The site considered here, on a DUF3887 domain-containing protein from Corynebacterium, poses a mixed chemical problem. A helix bearing hydroxyl and carboxylate groups lies beside a leucine-rich strand, so a binder must cover nonpolar surface while finding partners for the polar groups it buries.

The target sequence is: MTATKTTHIAELGEKFLRHIINGEEAETVSMISPKLRKALPWSTIYSVWEDVLTETGAFESFDDTQVTSLGGTRTKEPTSQKLLSKILGTSLVITTLKHEAGEWMARVAFDRHENVIGLLILPVDATEFPF

The starting antibody Fv is: VH: QVQLQQSGPGLVKPSGTLSLTCAVSGASSEDAAARSWVRQSPGRGLEWIGGIIPNLGITYSPSLKSRVTMSVDQPKNQFSLHLTSVTAADTAVYYCARGEEGLDYWGQGTLVTVSS VL: DIQLTQSPSSLSVSVGDRVTITCRASQALSKNLAWYQQKPGKAPKLLLYAVDNLESGVPSRFSGSGSGTDFTLTISSLQPEDFATYYCQHGALTRFFGGGTKVEIK

Predicted structure:
């Protein structure tokens, strides 16, 4: 992956998260793969975001945004070969969400068409996650 | 119609591991419904243990998180609870539950007794 | 940590009475608030979600209101089948239950 493509994907990851942060439903949904809209409906995404705000206060900034291959992390997670074969050409954006009273790790997975196929919002100390 | 069927042993020895499984029928394994475990000690209120929203997050009760794990088996449409190092204080009815807008489907409940 | 305090913890009422149960939060909450009914020996049943939305099959005598730190479940005219314990619950991922309110026959 070239430095220009890595920078572009990182910007897409932060853009997606910023649409959620700003409550922009149409913009958020437009970035999600049509295949995943049942698994990532706006109502669920926004409900989780409201919980993040309730627990840790207002969003302040992204920190340490990185791009990697899906499944290229130091995870010890399930060895499903079917999942890995379907994620060929995917990118994973990992960033820290800094809030008034805490931090979260956000992970945004993109397919080869630059559509979102996964979103995780986790405590920063989480050690178990699917991607 | 969605149904949740619980399975797992109702008796666990102190310091052992409580393990329960919830099988879901009549609903997609790929939807955004939260999969949750909730317990209720005899004569007491409801206590949330943990929850998974596939593709969005996993959280556990702060008081239990050092001893609890949950997992999802999407092909089987099942989710499981493991609670380690149990004591008599973990004796309760354990419910699995599921929903996108509140927990609208519940399992039948499993009384788990921690006793020698 | 979010804490939910229900009031009253129990009440004795008659069929036909208007019943009001409150759920008070230790900090301002989002609209991710639900109410459940539980009868002895049975799993809880969802009544309301997102503060004021009635779950399918739940009678219209049940209603919800509130915002911020104060939320209310109202039963406009209590029926014999409504004697039960009621719980509020906040959150969509991390969930917090109130301590419950037992509604008993007078």
């Amino acid at each position: 992956m070239t430095a220009t493509k890595t920078t572009h994907i990182a910007e897409l990851g932060e853009k997606f998260l910023r649409h959620i942060i700003n409550g922009e439903e149409a913009e958020t949904v437009s970035m999600i793969s049509p295949k995943l809209r049942k698994a990532l409906p706006w109502s669920t995404i926004y409900s989780v975001w409201e919980d993040v705000l309730t627990e840790t206060g207002a969003f302040e900034s992204f920190d340490d945004t990185q791009v990697t291959s899906l499944g290229g992390t130091r995870t010890k997670e399930p060895t499903s070969q079917k999942l890995l074969s379907k994620i060929l050409g995917t990118s994973l954006v990992i960033t820290t969400l800094k809030h008034e009273a805490g931090e979260w790790m956000a992970r945004v997975a993109f397919d080869r068409h630059e559509n979102v196929i996964g979103l995780l919002i986790l405590p920063v100390d989480a050690t178990e996650f699917p991607f | 119609q969605v149904q949740l069927q619980q399975s797992g042993p109702g008796l666990v020895k102190p310091s052992g591991t409580l393990s329960l499984t919830c099988a879901v029928s009549g609903a997609s394994s790929e939807d955004a419904a939260a999969r949750s475990w909730v317990r209720q000690s005899p004569g007491r209120g409801l206590e949330w243990i943990g929850g998974i929203i596939p593709n969005l997050g996993i959280t556990y009760s702060p008081s239990l998180k050092s001893r609890v794990t949950m997992s999802v088996d999407q092909p089987k449409n099942q989710f499981s609870l493991h609670l380690t190092s149990v004591t008599a204080a973990d004796t309760a009815v354990y419910y699995c539950a599921r929903g996108e807008e509140g927990l609208d489907y519940w399992g039948q409940g499993t009384l788990v007794t921690v006793s020698s | 940590d979010i804490q939910l305090t229900q009031s009253p913890s129990s009440l004795s009422v008659s069929v036909g009475d208007r019943v009001t149960i409150t759920c008070r939060a230790s900090q301002a909450l989002s609209k991710n608030l639900a109410w459940y009914q539980q009868k002895p020996g049975k799993a809880p049943k969802l009544l309301l979600y997102a503060v004021d939305n009635l779950e399918s099959g739940v009678p219209s005598r049940f209603s919800g209101s509130g915002s911020g730190t104060d939320f209310t479940l109202t039963i406009s005219s209590l029926q014999p089948e409504d004697f039960a314990t009621y719980y509020c619950q906040h959150g969509a991922l991390t969930r917090f239950f109130g301590g419950g309110t037992k509604v008993e026959i007078k």

All structures and binding outcomes below are computer predictions, not measurements. Numbering runs sequentially along each chain; binder residues are labelled heavy or light, and unlabelled residues are the target's. Each round mutates the incumbent, the best design so far.

## Round 1: heavy CDR-H1 and CDR-H2

Heavy A32P/I53L/L56F/I58T alters four residues. Heavy Ala32 rests on Ala39, Pro41 and Thr44, heavy Ile53 meets Thr44, and heavy Ile58 grazes Leu122, Pro123 and Glu128. Heavy Leu56 lies against Thr44, Ile45, Val48 and Leu119, pairing its backbone with Leu119 and Ile121.

The substitutions reduce predicted affinity and are dropped. Heavy Phe56 reaches Leu40 but loses the backbone hydrogen bonds, and the other three positions shed contacts, so the cost may be shared.

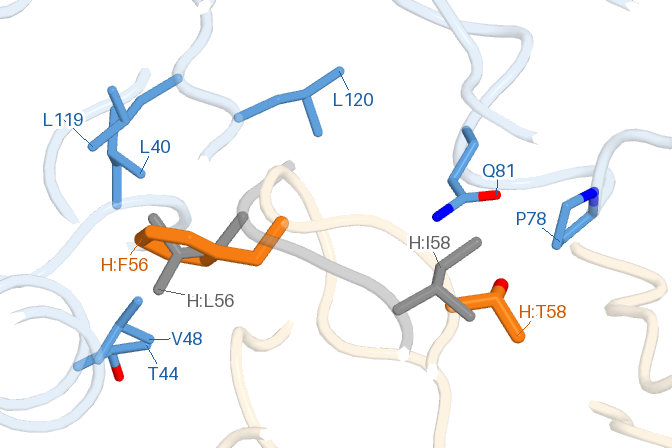
Heavy L56F/I58T near Leu40, Thr44, Val48 and Leu119, with old side chains gray, new ones orange and target residues blue. Here and below, any dashes link polar atoms that lie close in one sampled model; the text goes by what most predictions agree on, which may be fewer bonds.

## Round 2: glycines and a valine

Heavy S28G accompanies light L29V/S30G/N32G. Heavy Ser28 has no lasting contact, light Leu29 brushes Thr54, light Ser30 sits against Glu50, and light Asn32 hydrogen-bonds to Ser47 and Asp51.

The variant's modelled engagement fades sharply, and no reliable complex emerges. The glycines plausibly remove polar anchors and loosen the loops.

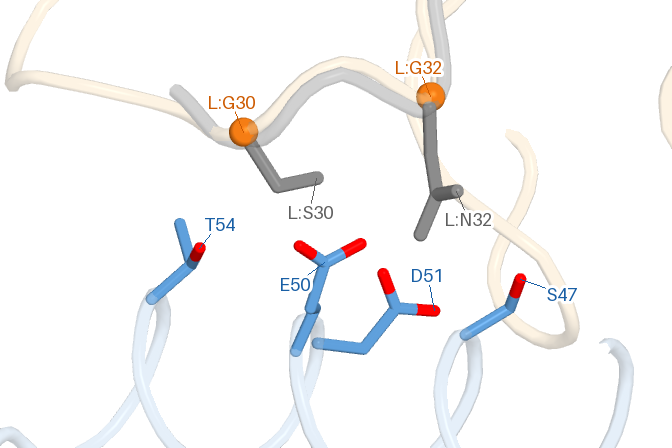
Light S30G/N32G beside Ser47, Glu50, Asp51 and Thr54.

## Round 3: heavy position 56

Heavy L56Y alone replaces the leucine that bridges the helix and Leu119.

The incumbent is predicted to remain much the better binder, and the variant cannot be placed with confidence. Tyrosine's ring and hydroxyl probably fit this nonpolar groove poorly.

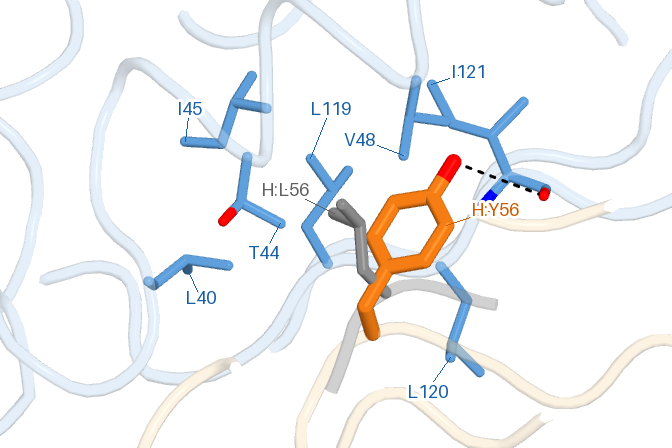
Heavy L56Y among Thr44, Ile45, Val48, Leu119 and Ile121.

## Round 4: larger side chains

Heavy A32L joins light S30K/N32Y/T94R. Heavy Ala32 covers Ala39, Pro41 and Thr44, light Ser30 and light Asn32 hold the helix, and light Thr94 skims Asp51 and Glu55.

The computed call is far worse, with no dependable binding geometry. Crowding or the loss of light Asn32's hydrogen bonds could be responsible, but no mutation is isolated.

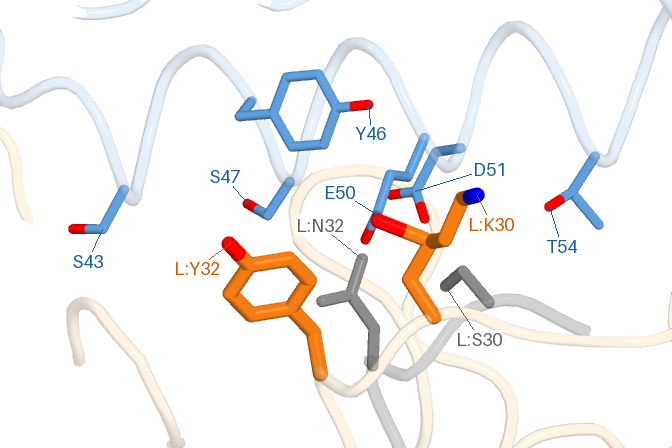
Light S30K/N32Y facing Ser47, Glu50, Asp51 and Thr54.

## Round 5: heavy 55 and light 90

Heavy N55L is paired with light H90F. Heavy Asn55 only brushes a nonpolar patch including Leu36, Leu40 and Leu119, while light His90 grazes Asp51 and Thr54.

The pair produces tighter predicted binding and becomes the incumbent. Heavy Leu55 settles against Leu36 and Leu40 and forms a backbone hydrogen bond with Leu119, while light Phe90 rests on Thr54. Heavy Asp73 also gains a salt bridge to Lys82. Better nonpolar burial is a likely reason, though the credit cannot be divided.

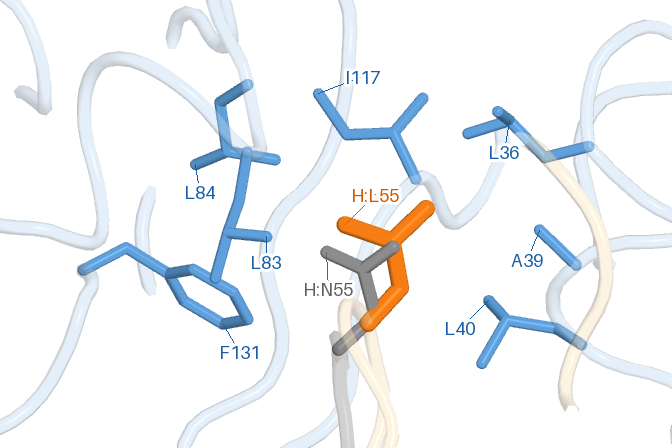
Heavy N55L near Leu36, Leu40, Leu83 and Leu84.

## Round 6: three loops

Heavy D31P/L55Y/G57E comes with light N32M. Heavy Asp31 skims Lys38 and Ala39, heavy Leu55 covers Leu36 and Leu40, heavy Gly57 lies near Leu119 and Leu120, and light Asn32 bonds to Ser47 and Asp51.

These substitutions greatly reduce predicted affinity, leaving the pose uncertain. Charge beside the leucines, added bulk or methionine's inability to replace the amide bonds may each contribute.

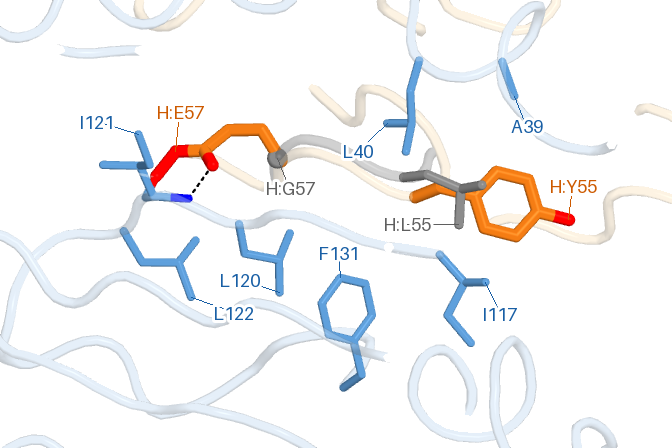
Heavy L55Y/G57E near Leu40, Leu120, Ile121 and Phe131.

## Round 7: two reversions and two additions

Heavy R35Y/L55N/D104G with light F90H reverses round 5, whose residues contact Leu36, Leu40, Leu119 and Thr54. It also replaces heavy Arg35 and heavy Asp104, neither steadily touching the target.

Modelled engagement remains about steady, and the incumbent stays. Heavy Asn55 keeps Leu36 but loses Leu40 and the backbone bond, while light His90 still meets Thr54. The contacts do not explain the tie, which tempers the case for round 5's residues being necessary.

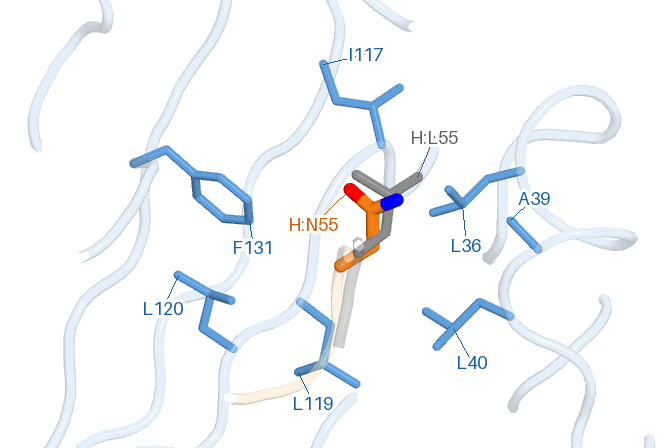
Heavy L55N beside Leu36, Leu40 and Leu119.

## Round 8: a charge reversal

Heavy E30R replaces a glutamate that forms a salt bridge with Lys86.

The incumbent is expected to remain the better binder. The arginine loses the bridge and merely grazes Ala39; its positive charge may be unwelcome near the target's lysines.

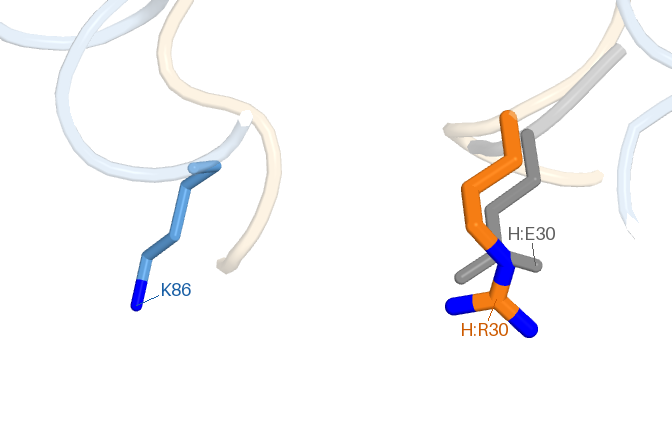
Heavy E30R with Lys86.

## Round 9: light position 30

Light S30N changes the serine lying against Glu50.

The computed call is better, and the mutation is carried forward. The asparagine keeps that contact and hydrogen-bonds to Asp51, Thr54 and the Glu50 backbone. Its longer reach and its amide, both donor and acceptor, apparently suit this polar helix face.

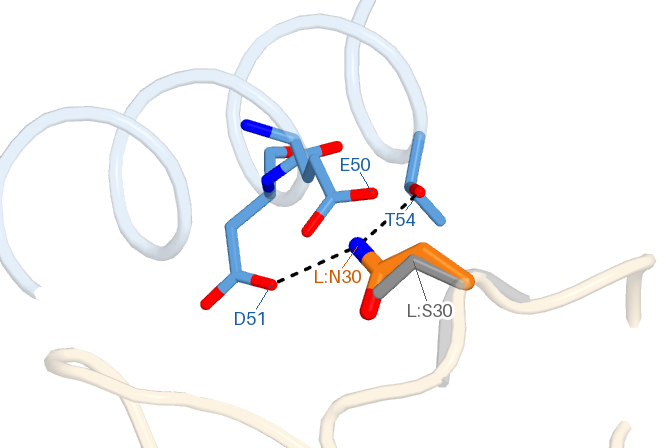
Light S30N against Glu50, Asp51 and Thr54.

## Round 10: heavy position 30

Heavy E30Y replaces a glutamate that, in the present incumbent, only brushes Lys38 and Ala39.

The mutation produces equivalent predicted binding and is not adopted here. Tyrosine makes the same glancing contacts, suggesting that this peripheral position does not require a negative charge.

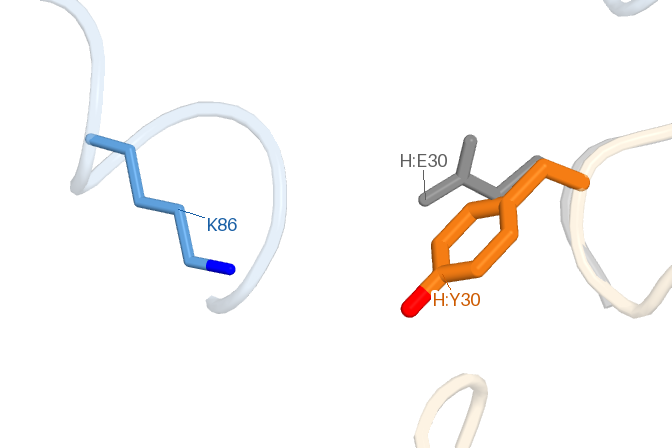
Heavy E30Y with Lys86.

## Round 11: CDR-H2 and light 90

Heavy I52P/L55I/L56P accompanies light F90L. Heavy Ile52 grazes Leu83, both heavy leucines cover nonpolar surface and pair their backbones with Leu119, and light Phe90 meets Thr54.

The substitutions sharply reduce predicted affinity, and no trustworthy pose results. Proline lacks an amide hydrogen and restricts the backbone, so disrupted strand pairing is a plausible cause.

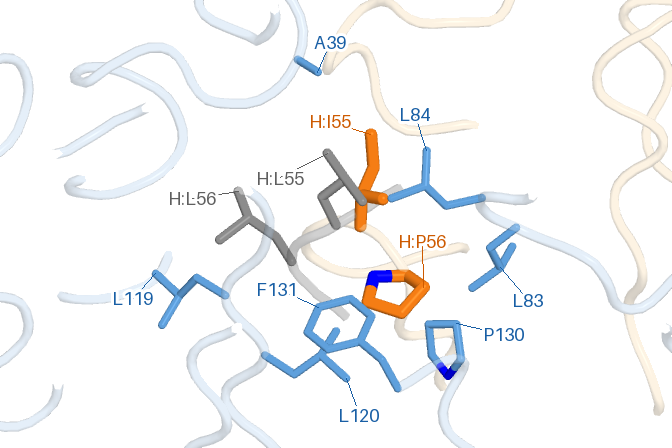
Heavy L55I/L56P, laid onto the earlier design's pose, near Leu83, Leu84, Leu119 and Leu120.

## Round 12: heavy 31 and 59

Heavy D31N/T59A changes an aspartate that skims Lys38 and Ala39 and a threonine without lasting contact.

Modelled engagement holds steady, and the incumbent is retained. The new residues are equally detached, and a few contacts lapse elsewhere without evident cost.

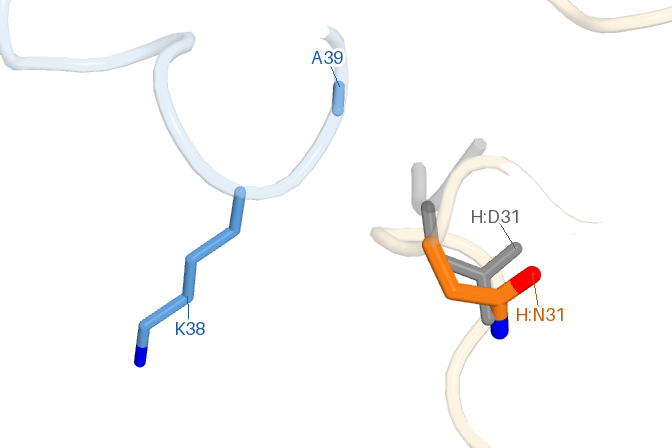
Heavy D31N beside Lys38 and Ala39.

## Round 13: light position 91

Light G91I replaces a glycine in passing contact with Asp51.

The incumbent is predicted to be far the better binder, with the variant's placement unresolved. The loop probably needs either the space or the backbone angles that glycine allows.

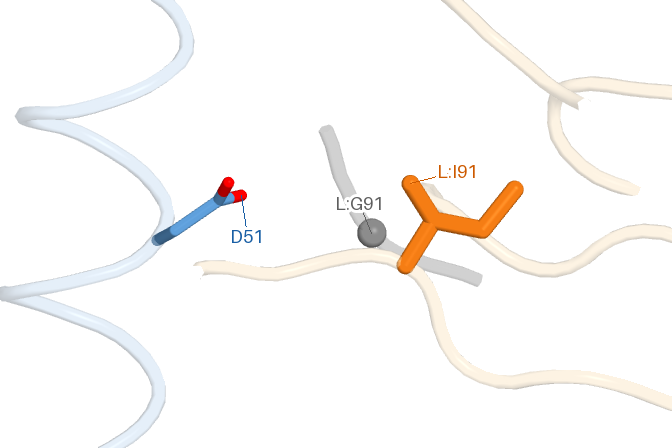
Light G91I next to Asp51.

## Round 14: both chains

Heavy D31Y/Y60S joins light N30Y/T94P. Heavy Asp31 and light Thr94 make only glancing contacts, heavy Tyr60 hydrogen-bonds to Glu128, and light Asn30 bonds to Glu50, Asp51 and Thr54.

The computed call is far worse. The pose shifts: heavy Tyr31 meets Ala39 and light Tyr30 lies on Glu50 and Leu53, but heavy Ser60 and light Pro94 lose contact. The added packing seemingly cannot repay the lost hydrogen bonds.

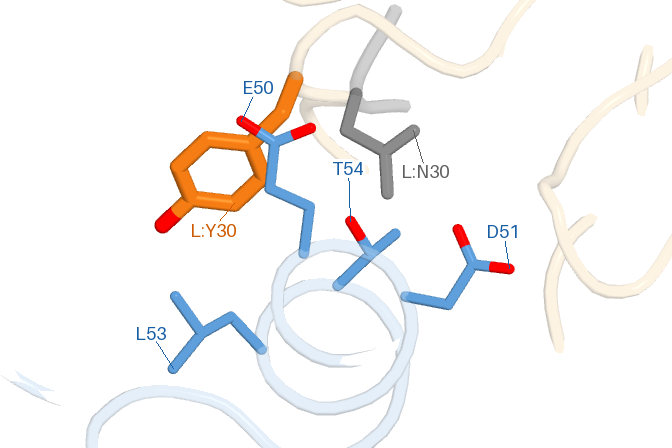
Light N30Y near Glu50, Asp51, Leu53 and Thr54.

## Round 15: light position 92

Light A92P replaces an alanine that rests on Ser47 and bonds through its backbone to Asp51.

The mutation produces much looser predicted binding, with no credible complex. Proline cannot donate a backbone hydrogen bond, which probably deprives Asp51 of a partner and may distort the loop.

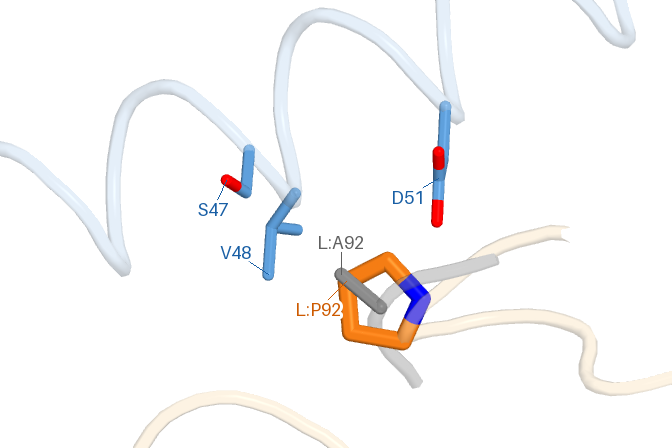
Light A92P beside Ser47, Val48 and Asp51.

## Round 16: charges on both chains

Heavy E30Y/E101K/D104G comes with light T94R. Heavy Glu30 brushes Lys38 and Ala39, heavy Glu101 grazes Ser43, heavy Asp104 has no steady contact, and light Thr94 skims Asp51.

The substitutions enhance predicted affinity, and all four are kept. Light Arg94 forms a salt bridge with Glu55 and lies against Trp104, while light Leu93 gains contact with Val48 and Asp51. The mutated heavy residues add no contacts. The arginine is the likeliest contributor, although it is never tested alone and also appears in round 4's poor variant; reduced negative charge may help too.

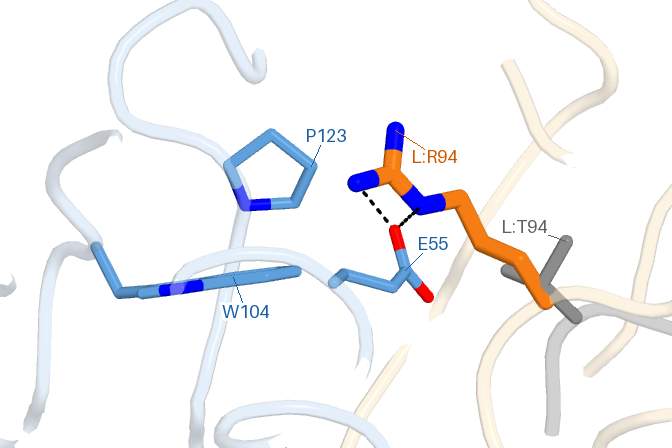
Light T94R with Glu55, Trp104 and Pro123.

## What the target asks of a binder

The best design carries heavy E30Y/N55L/E101K/D104G and light S30N/H90F/T94R. It has a confidently modelled interface and is predicted to bind far better than the starting antibody.

Its sequence is: VH: QVQLQQSGPGLVKPSGTLSLTCAVSGASSYDAAARSWVRQSPGRGLEWIGGIIPLLGITYSPSLKSRVTMSVDQPKNQFSLHLTSVTAADTAVYYCARGEKGLGYWGQGTLVTVSS VL: DIQLTQSPSSLSVSVGDRVTITCRASQALNKNLAWYQQKPGKAPKLLLYAVDNLESGVPSRFSGSGSGTDFTLTISSLQPEDFATYYCQFGALRRFFGGGTKVEIK

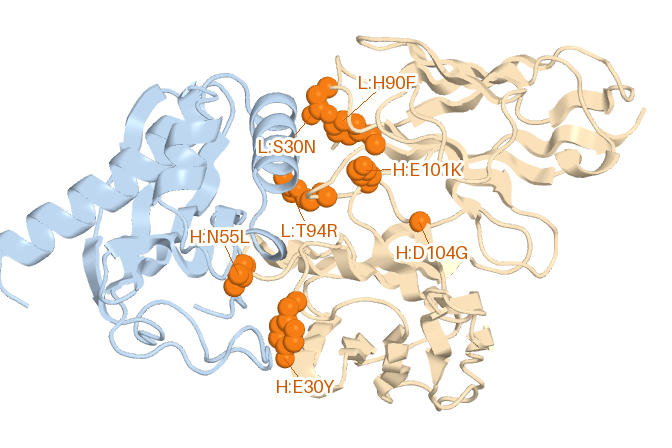
The whole final complex, with the target pale blue, the binder pale orange and side chains differing from the start as orange spheres.

On the nonpolar side, the predictions favor leucine at heavy 56, seated between the helix and Leu119 with its backbone paired to the strand. Leucine at heavy 55 extends this cover to Leu36 and Leu40, though it appears less essential. Heavy Ala32 rests on Ala39, Pro41 and Thr44, and heavy Tyr60 bonds to Glu128.

On the polar side, they favor compact hydrogen-bonding groups around Asp51: asparagines at light 30 and 32, and the backbone of light 92 and 93, preceded by glycine at light 91. More tentatively, they favor phenylalanine at light 90 against Thr54 and arginine at light 94 against Glu55.

The clearest things to avoid are tyrosine at heavy 56, isoleucine at light 91, proline at light 92 and arginine at heavy 30. Combined mutations also argue against replacing either light asparagine or putting prolines into CDR-H2.